# Design review: a nanobody against YlxQ

Target, the RNA-binding protein YlxQ from Lactobacillales: MNEGNRQKAMNLIGLAMRAGKLITGEELTIADIRNEKAKIVFVANDASENTKKKVKDKSSYYEVPCFELFSEAEITQMIGKPRKVFGIVDNGFAKKTKELIEG

Starting nanobody: EVQLLESGGGEVQPGGSLRLSCAASGFDFSYAAMSWYRQAPGKQREWVSTIFSFGATYYAESVKGRFTISRDNAKNTLYLQMSSLRAEDTAVYYCAKLRRGSEDIGYPSGYDYWGQGTLVTVKP

The two are predicted to dock like this:
Amino acid sequence: MNEGNRQKAMNLIGLAMRAGKLITGEELTIADIRNEKAKIVFVANDASENTKKKVKDKSSYYEVPCFELFSEAEITQMIGKPRKVFGIVDNGFAKKTKELIEG
Amino acid sequence: EVQLLESGGGEVQPGGSLRLSCAASGFDFSYAAMSWYRQAPGKQREWVSTIFSFGATYYAESVKGRFTISRDNAKNTLYLQMSSLRAEDTAVYYCAKLRRGSEDIGYPSGYDYWGQGTLVTVKP
Repeated sequence: MNEGNRQKAMNLIGLAMRAGKLITGEELTIADIRNEKAKIVFVANDASENTKKKVKDKSSYYEVPCFELFSEAEITQMIGKPRKVFGIVDNGFAKKTKELIEG
Repeated sequence: EVQLLESGGGEVQPGGSLRLSCAASGFDFSYAAMSWYRQAPGKQREWVSTIFSFGATYYAESVKGRFTISRDNAKNTLYLQMSSLRAEDTAVYYCAKLRRGSEDIGYPSGYDYWGQGTLVTVKP
């Protein structure tokens, strides 16, 4: 993912947070993966291997895109609170974010 | 329409190697968990291996260390590299897509789409 698209994705995720379209936190995000509300999920690249495995496995079972693109510090910058896991629960925001990530 | 098409089966001597391929279409392959199963004559389908969308892999004990599952998401293709083949590996090998929301990777009922199969015969 090029640097321009990375910044656009971060800005879009921040907008999604302000629009009330994110779910944040490991437990709540996994619940929304299972109930098919989470459309795309992120786990901090500096999260523990156990956290990464748990989120990634659930994402694979439910065919939800899951990415390790951001550190916890970057996630805090985007959403205004320290989180290692979050997801986008809106189709429009998810589609655009996925396009920016995958190019 | 979901389609899974296996290839690469054939006859091989004991100790030999084969590489199976499965071309996938009609779904978003990059985010699905995929498996290989096999069925010997007169037996039930047996789980062989699973690969998750991120590349995490799991193997039946009977094939661990001899078989390697892999995927190429750009080509929508699942692979099974088989080595050190034995007579008991003789079977029809099936590519299978895990049903969305299933966590039952080791049971055929966890899968909603299956290929037609490719025959692997290991000579005595």

The site centres on a target helix carrying K53, K56, D57, K58, S60, Y61 and Y62. It extends to loop residues E63 and P65, and to K98 on another helix. All structures and binding effects described here are computed, and none is measured. Each round makes substitutions in the parent, the best nanobody up to that point.

## CDR1 and CDR2 at the edges of the site

Round 1 makes Y31N in CDR1, where the tyrosine lies against target E63, P65 and K98 and hydrogen-bonds to target E102. Predicted affinity decreases. The variant has no reliable pose, but asparagine is probably too short to cover the same surface.

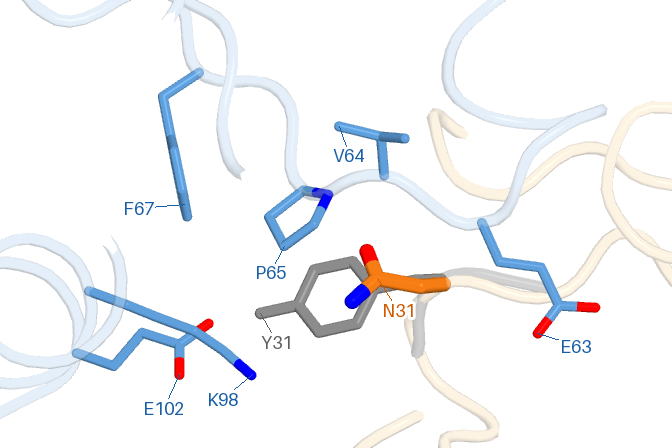
Y31N is overlaid on the parent's pose near target E63, P65, K98 and E102, with the old side chain gray, the new one orange and target residues blue. Here and below, any dashes link polar atoms that lie close in one sampled model; the text counts only contacts that most of the models share.

Round 2 tries F54N in CDR2, replacing a ring that rests on target K56 and S60. This variant is predicted to bind more weakly. Its placement is uncertain, and lost ring packing is a plausible cause.

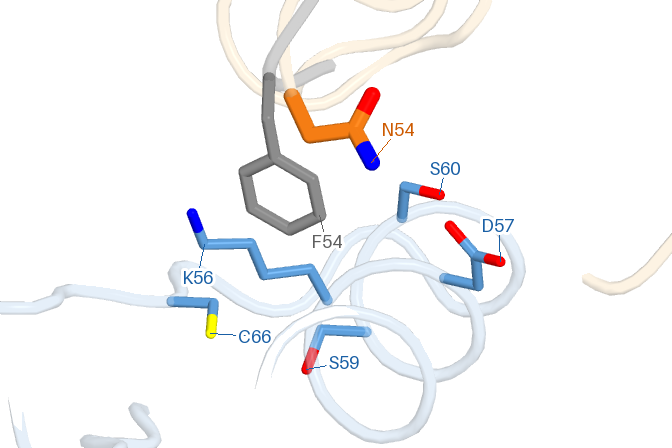
F54N is shown beside target K56, D57 and S60.

Round 3 changes the same phenylalanine, over target K56 and S60, with F54Y. The nanobody is predicted to bind far more tightly and becomes the parent. Y54 lies against target K56 and D57 and hydrogen-bonds to D57. The likely advantage is that tyrosine keeps the ring while offering the carboxylate a hydroxyl.

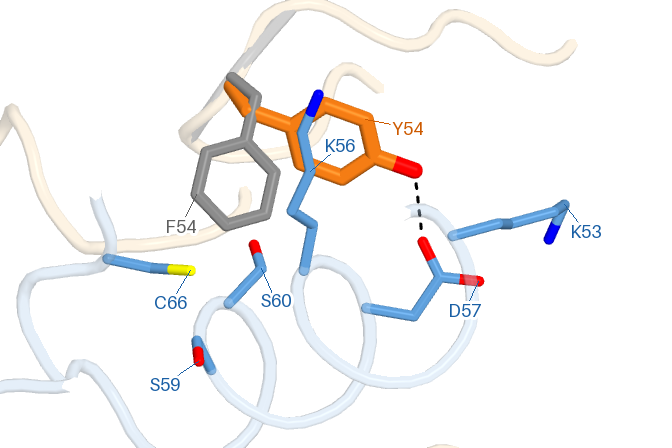
F54Y is shown beside target K56, D57 and S60.

## CDR2 and CDR3 along the helix

Round 4 makes R100F in CDR3. The arginine contacts target Y62 and E63 and hydrogen-bonds to the Y62 backbone. Predicted affinity decreases sharply. No dependable pose emerges, though phenylalanine cannot donate that bond and probably suits the acidic surroundings poorly.

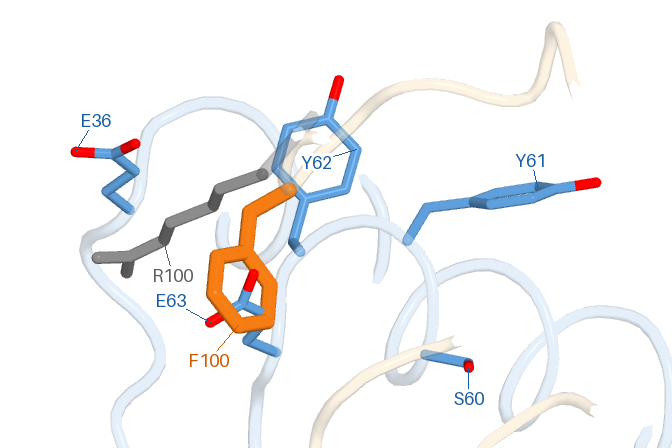
R100F is overlaid on the parent's pose near target E36, Y62 and E63.

Round 5 combines F52R+Y54F. Binder F52 covers target D57, S60 and Y61, while Y54 touches target K56 and bonds to D57. The pair is predicted to bind much more weakly, and its geometry is unresolved. Undoing round 3 presumably contributes, but this round cannot apportion the loss.

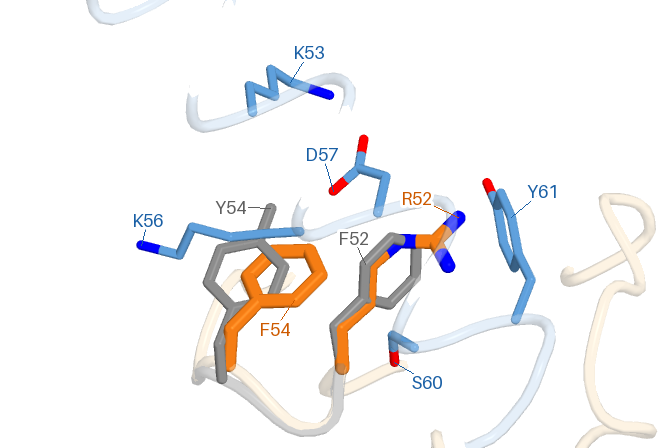
F52R+Y54F is overlaid on the parent's pose near target K56, D57, S60 and Y61.

Round 6 tests Y54H, replacing the tyrosine that sits on target K56 and D57. Predicted affinity decreases. Histidine still touches both, hydrogen-bonds to D57 and adds a bond to the K56 backbone. Its smaller, more polar ring may pack less well, so an extra hydrogen bond need not be a gain.

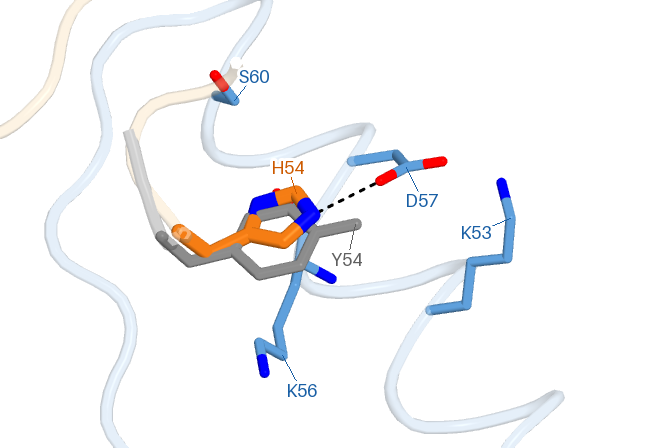
Y54H is shown beside target K56 and D57.

Round 7 introduces G101K where the binder's backbone hydrogen-bonds to that of target Y61. Binding is predicted to be far weaker, with no trustworthy pose. This close approach may need glycine's small size or its unusual range of backbone angles.

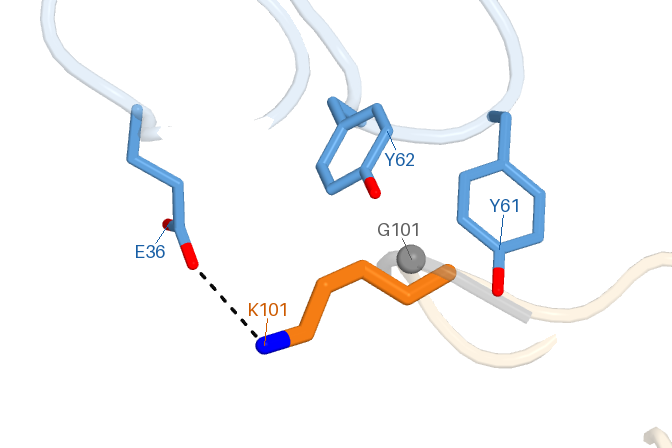
G101K is shown beside target E36, Y61 and Y62.

Round 8 makes S102T+E103D. Binder S102 only grazes target Y61, whereas E103 leans on that ring and forms a salt bridge with target K58. A large decrease in predicted affinity follows. T102 remains marginal, and D103 keeps the Y61 contact but loses the salt bridge. Aspartate's shorter reach is the likely cause, although neither substitution is tested alone.

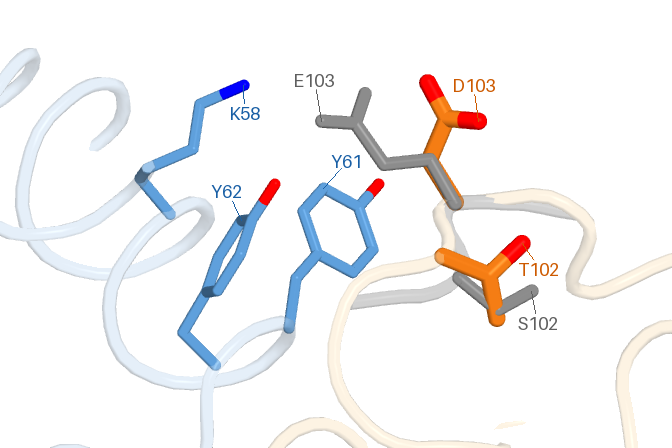
S102T+E103D is shown beside target K58, Y61 and Y62.

In round 9, S53R replaces a serine that nestles against target S60 and hydrogen-bonds to it through both backbone and side chain. The variant is predicted to bind much more weakly. It cannot be placed with confidence, and arginine may simply be too large here.

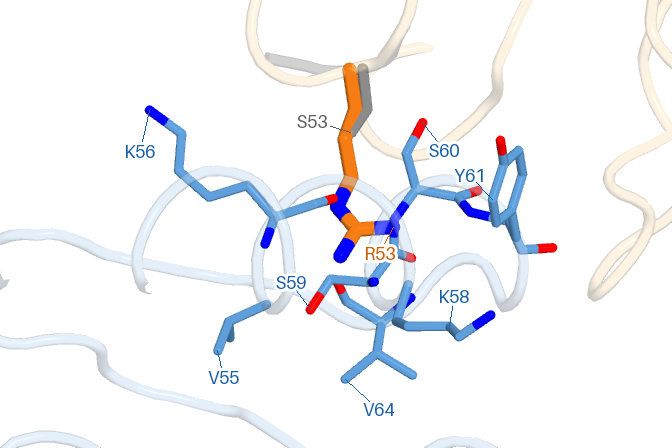
S53R is overlaid on the parent's pose near target K56, S59, S60 and Y61.

## Around target S60, Y61 and E63

Round 10 makes A33I in CDR1, where alanine just brushes target S60. Predicted affinity increases, and I33 joins Y54 in the parent. Isoleucine packs against target S60 and Y61, probably filling space that alanine leaves open. That appears to outweigh the loss of packing between binder A32 and target E63, and between binder S53 and target S60.

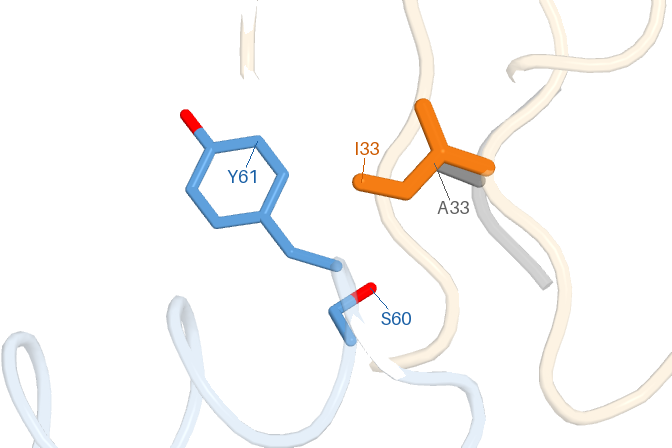
A33I is shown beside target S60 and Y61.

Round 11 tests E103V, replacing the glutamate that pairs with target K58 and rests on Y61. Predicted affinity decreases steeply. The pose is uncertain, but valine cannot form a salt bridge. Together with round 8, this suggests that both charge and reach matter.

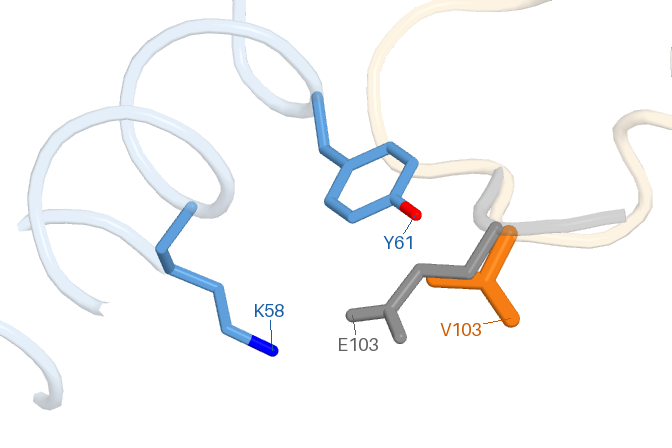
E103V is overlaid on the parent's pose near target K58 and Y61.

Round 12 applies F52R alone, at the ring covering target D57, S60 and Y61. The nanobody is predicted to bind far more weakly and has no settled pose. Arginine is therefore costly even with Y54 present, probably because any attraction to target D57 cannot replace the aromatic packing.

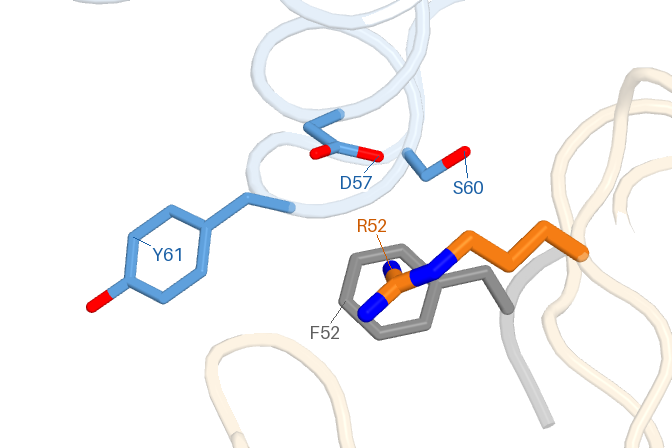
F52R is shown beside target D57, S60 and Y61.

Round 13 makes I33F, changing the isoleucine that meets target S60 and Y61. Predicted affinity decreases greatly, and no reliable geometry is available. Since isoleucine outperforms both alanine and phenylalanine, the space seems to fit a medium-sized side chain.

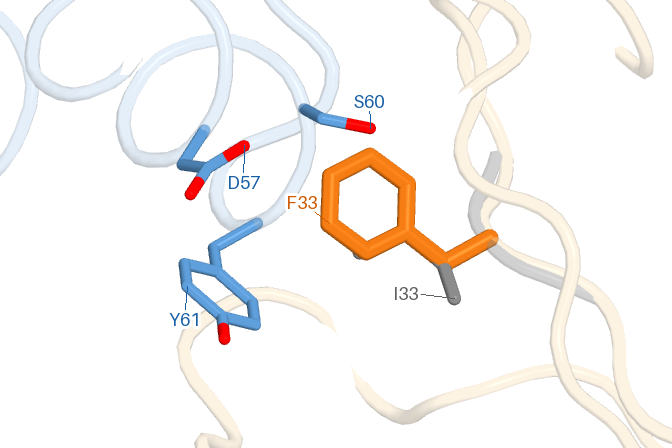
I33F is overlaid on the parent's pose near target D57, S60 and Y61.

Round 14 pairs A32Y+K97Y. Binder A32 now scarcely reaches target E63, while binder K97 forms a salt bridge with it. The variant is predicted to bind much more weakly, and its placement is unclear. Lost charge pairing, crowding by the new rings, or both could be responsible.

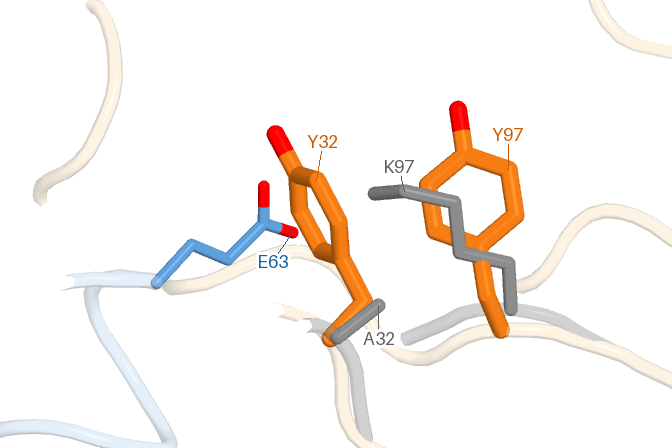
A32Y+K97Y is overlaid on the parent's pose near target E63.

## The periphery and the CDR2 contact

Round 15 makes D28T+G106R. Neither position holds a steady target contact in the current parent, although D28 pairs with target K98 in the starting model. The variant is predicted to bind more tightly, and both substitutions are carried forward. Neither new residue engages the target consistently, while binder Y31 loses its bond to target E102 and binder L98 its packing on target Y61. The contacts do not explain the gain, and it cannot be assigned to either substitution.

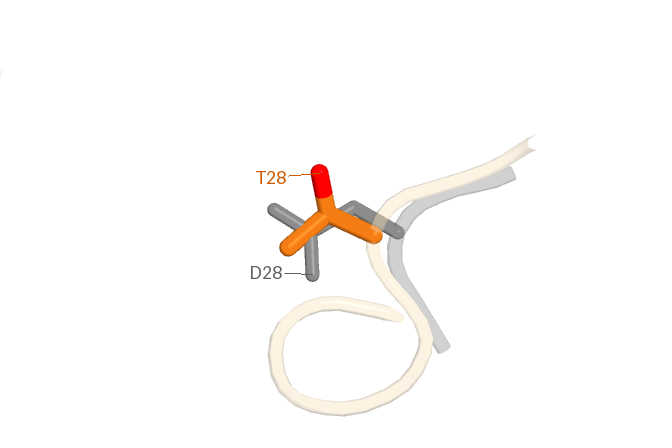
D28T is shown with no target residue near enough to draw.

Round 16 tries Y54N at the tyrosine that lies on target K56 and D57 and bonds to the latter. Predicted affinity decreases sharply. Asparagine touches K56 and hydrogen-bonds to its backbone and to D57, but no longer packs against D57. Binder S53 also loses its backbone bond to target S60, while binder L98 regains target Y61. As with histidine, polar bonds seem unable to replace the larger ring.

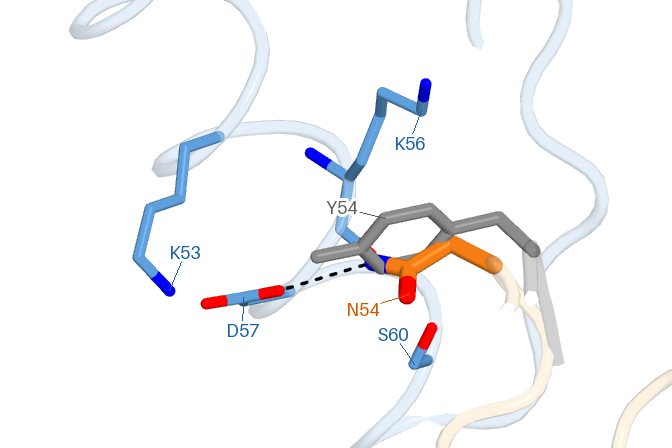
Y54N is shown beside target K56, D57 and S60.

Round 17 combines Y54K+G101N, altering the ring on target K56 and D57 and the glycine bonded to target Y61. The pair is predicted to bind far more weakly, without a credible pose. Earlier rounds show both positions to be sensitive, so either substitution could account for this.

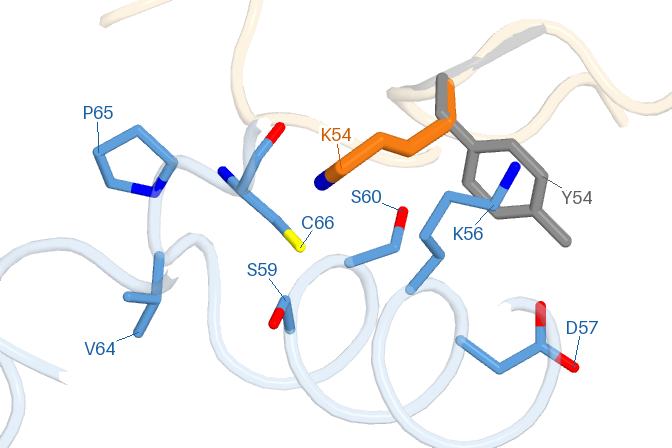
Y54K is overlaid on the parent's pose near target K56, D57 and S60.

Round 18 makes S53L at the serine hydrogen-bonded to target S60. The decrease in predicted affinity is large. Leucine rests against S60 without those bonds, and binder L98 again touches target Y61. Nonpolar contact appears to be a poor exchange for serine's close polar fit.

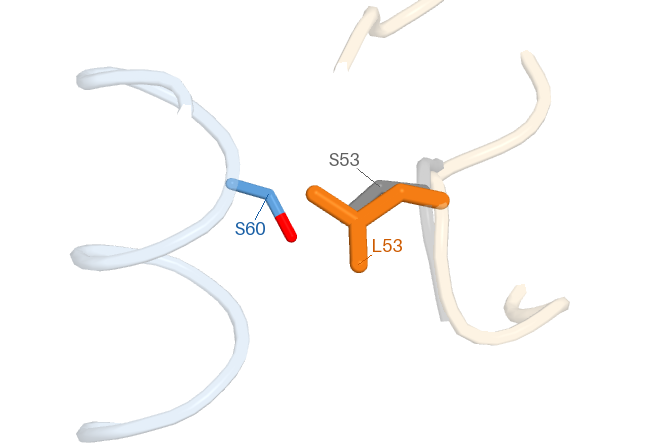
S53L is shown beside target S60.

## The whole interface

The best design is the round 15 variant, D28T+A33I+F54Y+G106R, which is predicted to bind far more tightly than the start and has a confidently modelled interface.

Its sequence: EVQLLESGGGEVQPGGSLRLSCAASGFTFSYAIMSWYRQAPGKQREWVSTIFSYGATYYAESVKGRFTISRDNAKNTLYLQMSSLRAEDTAVYYCAKLRRGSEDIRYPSGYDYWGQGTLVTVKP

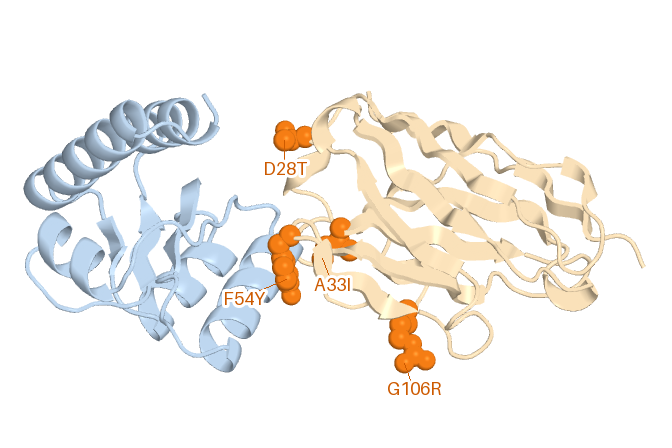
The final complex shows the target in pale blue and the binder in pale orange, with side chains that differ from the start as orange spheres.

Along the target helix, the predictions favor close packing combined with well-placed hydrogen bonds. Binder position 54 does best as tyrosine, which both covers and bonds to target D57. Binder F52 and the medium-sized, nonpolar I33 cover target S60 and Y61, while the small, polar S53 bonds to S60. Beyond the helix, binder Y31 supplies a ring over target E63 and P65 and, in the final model, a hydrogen bond to target K98.

In CDR3, the predictions favor glycine at 101 for the backbone bond to target Y61, with long charged side chains around it. Binder K97 pairs with target E63, and binder E103 with target K58. Binder R100 bonds to the target Y62 backbone and, in the final model, pairs with target E36.

The predictions argue against bulk at binder positions 53 and 101, a large ring at 33, smaller or charged replacements for the rings at 31, 52 and 54, and shortening or neutralising the salt-bridging residues. T28 and R106 are favored as a pair, for reasons the contacts leave open.